Designing a minibinder against a DUF3791 domain-containing protein

Our target is a DUF3791 domain-containing protein from Eubacteriales.

Target sequence: MSREENVLNMQITIANTMKQEWNIDFCEVSELLDKYDLLPYIDTCYETYNSMGIYGILQDLKSYMNAIEGVV

Starting minibinder sequence: MSKLDMNKPPIKLAVSLVKQAIKRVKRNKEPSPETIKKPIELLIRFIRNLRDDGELDDDETDDLIEYVLDEFEKSFDGPEREFIRRLRKRRR

Predicted starting complex, target first:
Amino acid sequence: MSREENVLNMQITIANTMKQEWNIDFCEVSELLDKYDLLPYIDTCYETYNSMGIYGILQDLKSYMNAIEGVV
Amino acid sequence: MSKLDMNKPPIKLAVSLVKQAIKRVKRNKEPSPETIKKPIELLIRFIRNLRDDGELDDDETDDLIEYVLDEFEKSFDGPEREFIRRLRKRRR
């Protein structure tokens, strides 16, 4: 439908899949999303992520977070 | 008691999603009841799934759904606000 709907749905799907695939709880999901500003990042990447599978998206998010830690 | 604990992780996550959804609607389109309807439905469904998974009790679920409606109502006016007001009546 709209980009607004699709981005929100992607953010929700990613949060649920992070919990499931990384075997973490919503405490750590929330902490990661906040620490690395992942919700806006997902919004920015939406068009690219929309052509990827969920596991590829999660791999990109891991790479992004690792890159942030390398700069700090 | 009946107020949300914004430090509780599933509530904090839901609040972050609400804020991002509102910001996105305001940024990308002229708002209308149609442009806010689906984001509100998705957020309410997510909140209810949190309850079904045991992350929220019934009172927290109701409070968080009201939070969604309050935040959208505060952020828009005109037909959007009327649409949200009608949603509240149907819930009650």

All the structures here are computed, and every effect on binding is a prediction that no experiment has checked.

We begin with two mutations in the binder, V25L and L69F, and the pair is predicted to bind more tightly. On the first helix, L25 rests against the target's E4 as valine did, now with a longer reach. Position 69, on the third helix, makes no lasting contact with the target either way. The binder's K12 also comes to lie against the target's D34. We cannot divide the credit, and both mutations go into the parent, the best design so far, on which the next step builds.

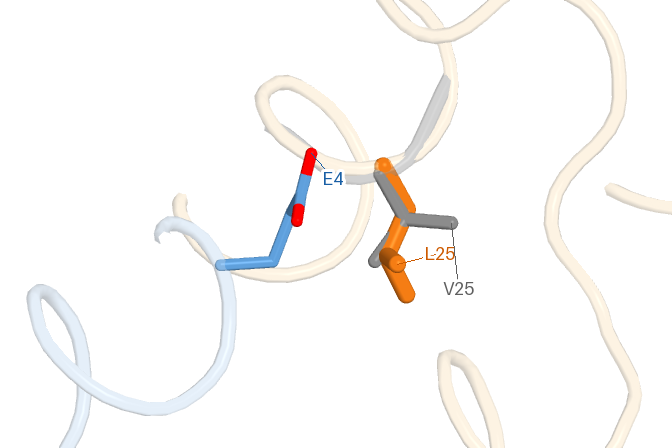
V25L beside the target's E4, with the old side chain in gray, the new one in orange and target residues in blue. Throughout, dashed lines are the polar contacts of just the one model drawn; some don't hold up in repeat predictions, and the text doesn't count them.

Next comes E55Q, which leaves predicted binding about the same. This loop residue lies against the target's F26, and as a neutral glutamine it also reaches C27. Other contacts are traded, with the binder's L13 moving from the target's F26 to S30, and L17 leaving the target's L8 and I12. The charge at position 55 seems dispensable, but the parent stays as it is.

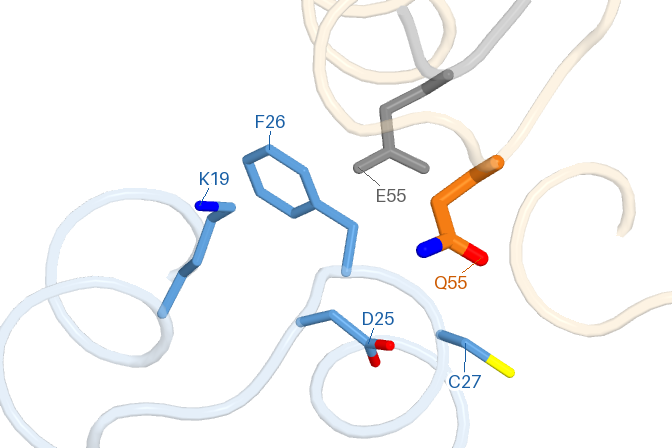
E55Q with the target's K19, D25, F26 and C27.

With P9L and N28R together, the design is predicted to bind more weakly. Locally, both loop mutations look attractive. L9 keeps proline's contacts with the target's C27 and S30 and adds E31, while R28 turns a hydrogen bond to the target's E4 into a salt bridge. Among other shifts, though, the binder's L13 loses the target's F26, and L17 loses I12. Those hydrophobic losses may outweigh the gains. We keep neither mutation.

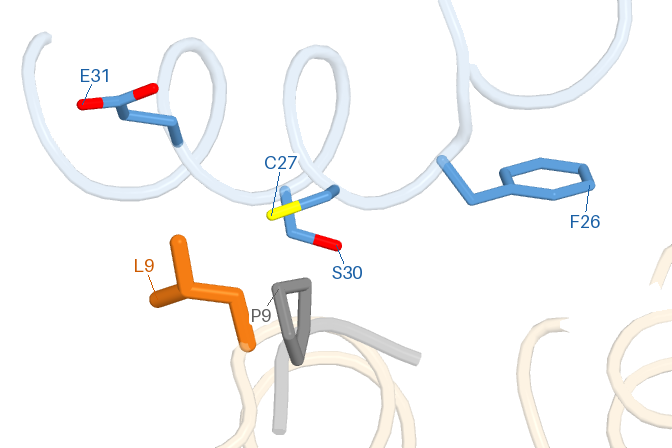
P9L with the target's F26, C27, S30 and E31.

Now take F46S, on the second helix. It is predicted to bind far more weakly. Phenylalanine sits against the target's I12, and serine still touches that residue, so the contact alone does not tell the story. A small hydroxyl side chain probably cannot replace the broad nonpolar surface of a ring. F46 stays.

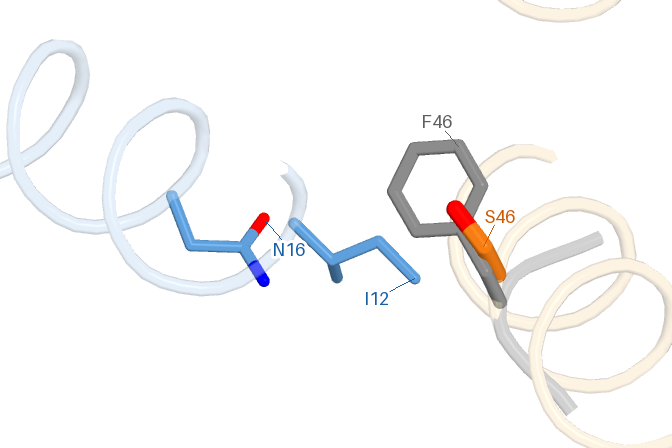
F46S with the target's I12 and N16.

Back on the first helix, R24A gives a design predicted to bind more tightly. The arginine lies along the target's E4 and V7, hydrogen-bonds to Q11 and forms a salt bridge with D43. Alanine gives up nearly all of this, only grazing E4 and D43. Elsewhere, the binder's A21 settles against the target's L8, and K12 eases off the target's D34. Perhaps crowding in a long, charged side chain and stripping away its water costs more than its bonds repay. A24 joins the parent.

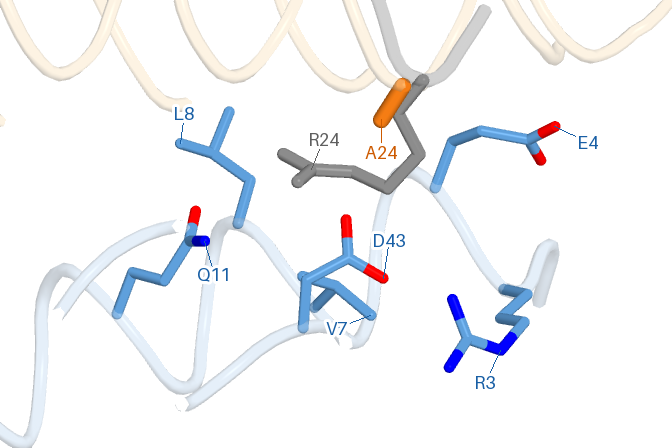
R24A with the target's R3, E4, V7, L8, Q11 and D43.

One turn along the helix we have R27Y, and the prediction is much weaker binding. R27 also forms a salt bridge with the target's D43, though it sits near the like charge of the target's R3. Tyrosine removes both interactions and finds no stable contact of its own. The salt bridge appears to be worth much more than the repulsion costs, so we retain R27.

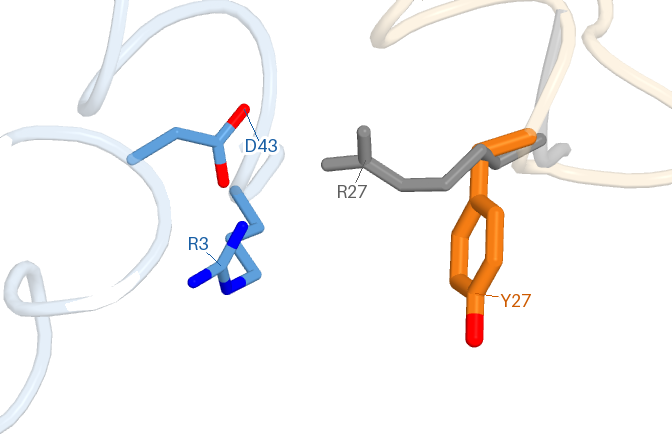
R27Y with the target's R3 and D43.

The following step combines K12R with N28D and is predicted to bind more weakly. On the first helix, R12 preserves lysine's salt bridge to the target's D34 and adds a hydrogen bond to S30. In the loop, N28 only brushes the target's E4, and aspartate puts a negative charge beside that glutamate. Repulsion is a plausible cause, although neither mutation is tested alone. Both are dropped.

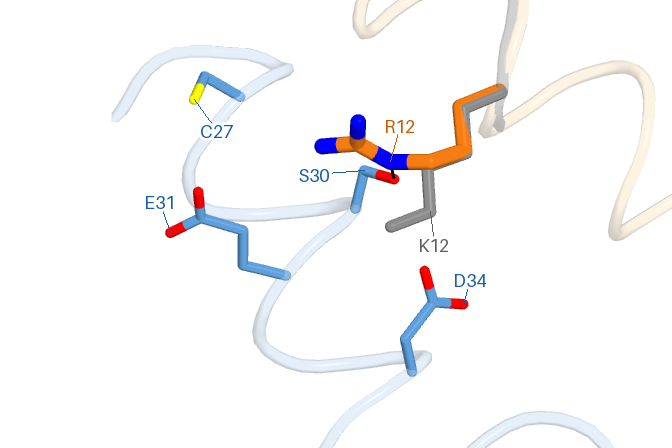
K12R with the target's C27, S30, E31 and D34.

For V15A with E30N, predicted binding hardly moves. Neither the helix position nor the loop position engages the target consistently, before or after. The binder's K12 loses its salt bridge to the target's D34, while P9 gains the target's F26 and L13 gains the target's A15. These shifts may cancel, and we continue with the same parent.

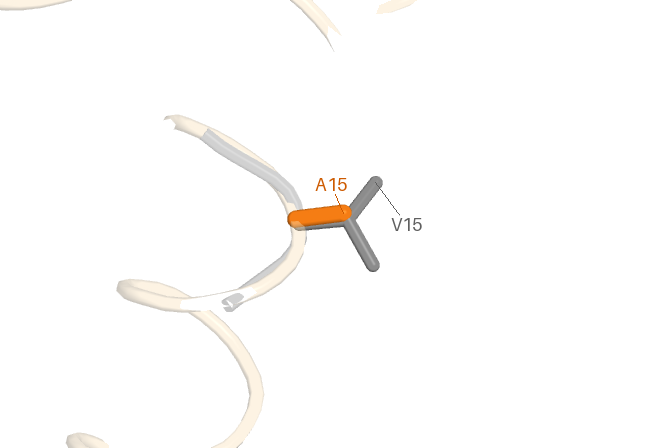
V15A, with no target residue near enough to be drawn.

Then we pair L25E with L50V, and this design is predicted to bind far more weakly. L25 rests against the target's E4, whereas glutamate brings a negative charge close to the target's E5. On the second helix, V50 still meets the target's F26, but with a shorter side chain. The binder's P9 and P10 gain contacts, while L17 loses the target's L8 and L42 loses E5. Charge repulsion, poorer hydrophobic packing or both could be responsible. The parent keeps both leucines.

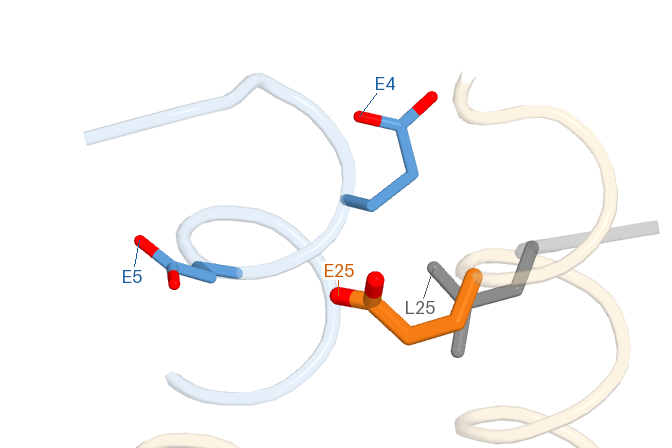
L25E with the target's E4 and E5.

L42Q, also on the second helix, is predicted to weaken binding. Leucine fits against the target's E5, L8 and N9. Glutamine still lies against E5 and L8, and makes hydrogen bonds to the E5 backbone and to N9. Remember that an amide already has good partners in water, so these bonds may bring little net gain, while leucine benefits from being buried. We stay with L42.

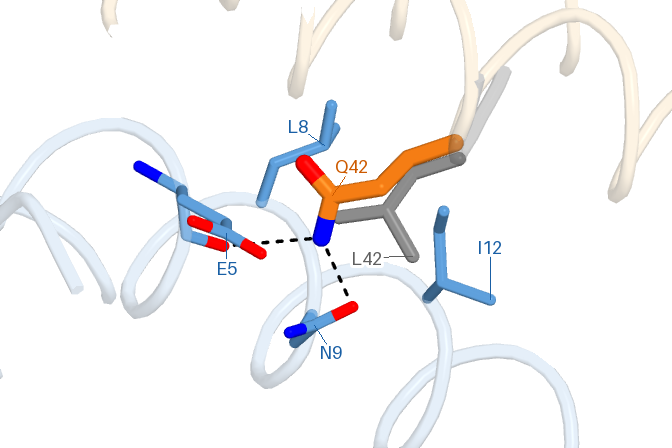
L42Q with the target's E5, L8, N9 and I12.

Now consider A24R together with D59K. The result is predicted to bind much more weakly. Arginine recovers its contacts with the target's E4, V7, Q11 and D43, and the binder's A21 loses the target's L8. Position 59, on the third helix, stays clear of the target with either charge. The earlier result at position 24 makes arginine the suspect, but this pair cannot settle the matter. Neither mutation is kept.

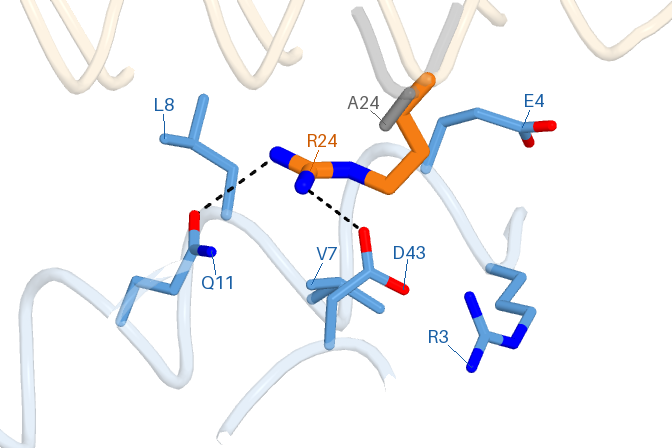
A24R with the target's R3, E4, V7, L8, Q11 and D43.

We turn to P9K, which is predicted to bind more tightly. Proline sits against the target's C27, and lysine makes only glancing contact there. The gains come next door, where the binder's P10 meets the target's F26, K12 lies against D34, and the L13 backbone hydrogen-bonds to S30. A more flexible loop might help the first helix settle. Leucine would also loosen the loop, however, and it was part of a pair predicted to bind more weakly, so lysine's own chemistry may matter. K9 enters the parent.

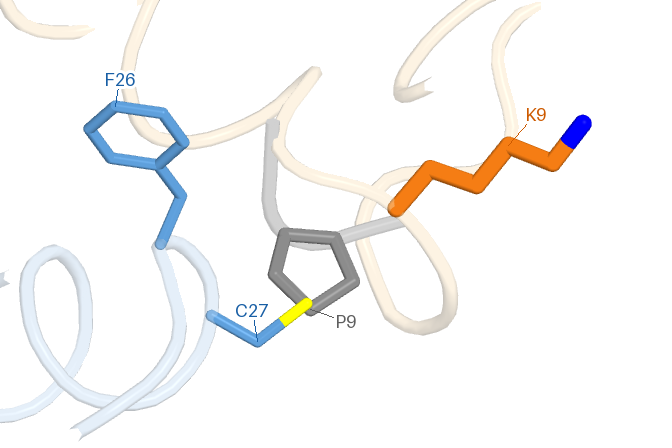
P9K with the target's F26 and C27.

With P39I, on the second helix, predicted binding is essentially unchanged. Proline just skims the target's E5 and L8, while isoleucine makes fuller contact with both and with E4. The added packing brings no clear benefit, and the contacts do not explain why. The parent retains P39.

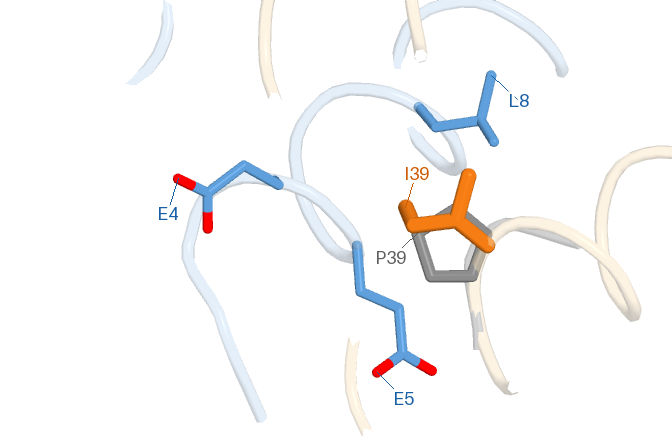
P39I with the target's E4, E5 and L8.

Here is A24R by itself, and it is predicted to bind far more weakly. Where alanine hardly meets the target, arginine again lies along the target's E4 and V7, with the hydrogen bond to Q11 and the salt bridge to D43. So arginine is enough to cause a large predicted loss without D59K. That fits the idea that this spot handles a bulky, charged residue poorly, however good its bonds look. A24 remains.

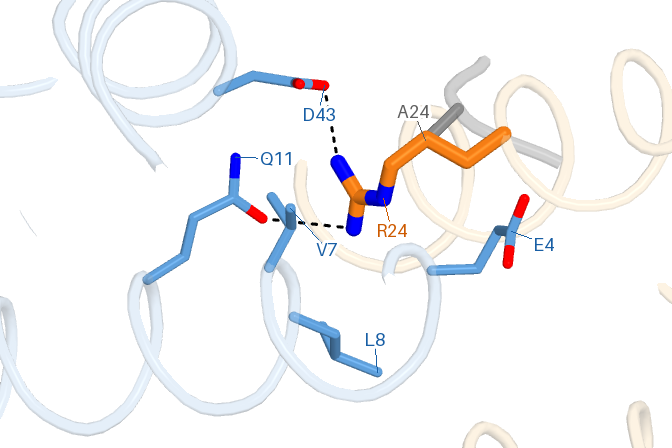
A24R with the target's E4, V7, L8, Q11 and D43.

The next mutation is L17I, on the first helix, and the design is predicted to bind more weakly. Leucine spans the target's I12 and L39, but isoleucine holds only L39. The binder's K12 also loosens against the target's D34, and L13 swaps its backbone hydrogen bond to the target's S30 for a simple touch. These side chains are the same size, so the likely issue is shape, with isoleucine branching closer to the backbone. We keep leucine.

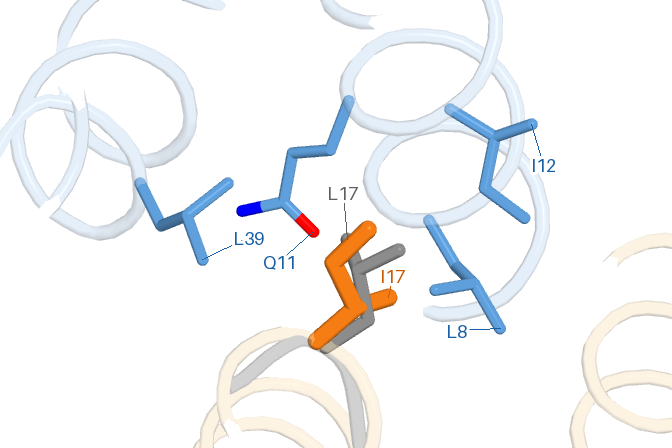
L17I with the target's L8, Q11, I12 and L39.

N49V makes no appreciable difference to predicted binding. On the second helix, asparagine has no regular partner in the target, while valine reaches the target's F26. The binder's K9 picks up the target's C27, S30 and E31, but P10, K12 and L13 give up the contacts that arrived with P9K. It looks like an even exchange, and the parent is unchanged.

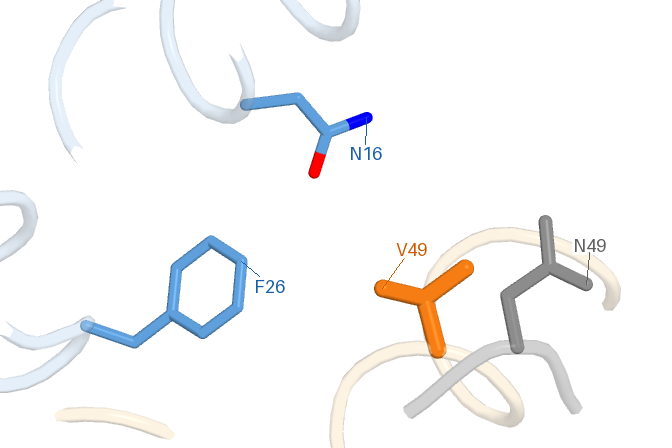
N49V with the target's N16 and F26.

With F46L, the binder is predicted to bind much more weakly. Phenylalanine lies against the target's I12, but with leucine the modeled complex is too uncertain for us to read its contacts. Taken with F46S, this suggests that being hydrophobic is not enough, and that the ring's size or flat shape matters. F46 is retained.

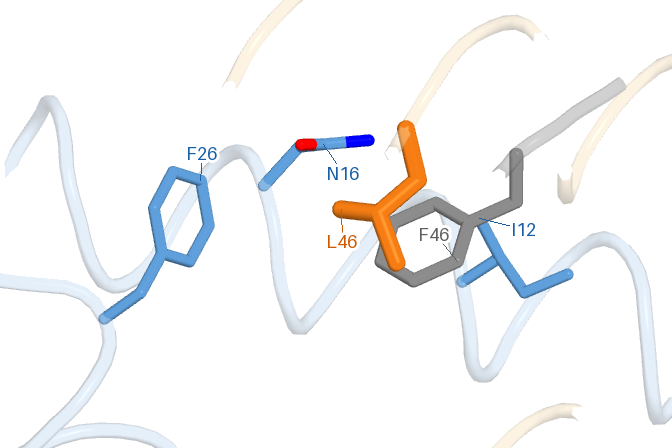
F46L with the target's I12, N16 and F26.

That leaves the best design overall, which carries P9K, R24A, V25L and L69F. It is predicted to bind far more tightly than the starting design, and its interface is modeled with confidence.

Final sequence: MSKLDMNKKPIKLAVSLVKQAIKALKRNKEPSPETIKKPIELLIRFIRNLRDDGELDDDETDDLIEYVFDEFEKSFDGPEREFIRRLRKRRR

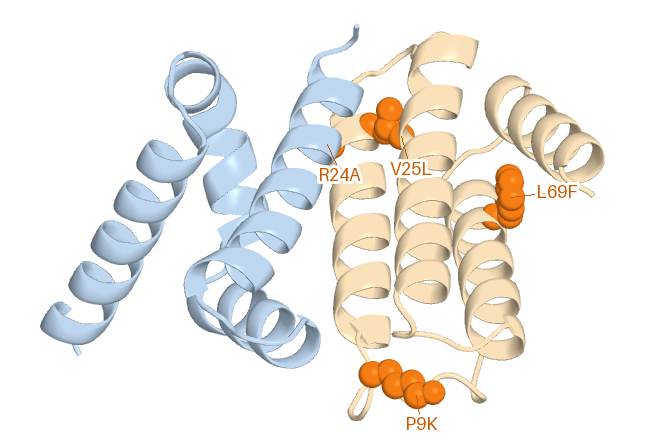
The whole final complex, with the target in pale blue, the binder in pale orange and side chains that differ from the start as orange spheres.

So what does this target want? The predictions favor well-fitted nonpolar side chains over the target's L8, I12 and L39. On the binder, that means phenylalanine at 46 and leucine at 17 and 42, with A21 and L43 also covering the target's L8, and Q20 lying against the target's L39 and P40. The target's F26 is covered by the binder's P10, L13, L50 and E55, though glutamine does about as well at 55.

Around that core, the predictions favor arginine at binder position 27 to pair with the target's D43, a small alanine at 24, and lysine over proline at 9. The best design also has K12 paired with the target's D34 and L25 against the target's E4, although neither position is tested alone.

They disfavor arginine at 24, tyrosine at 27, smaller residues at 46, isoleucine at 17 and glutamine at 42. Acidic residues at 25 or 28, facing the target's E4 and E5, also look risky, on the evidence of paired mutations. Throughout, the predictions favor a side chain's fit to its site over simply adding contacts or hydrogen bonds.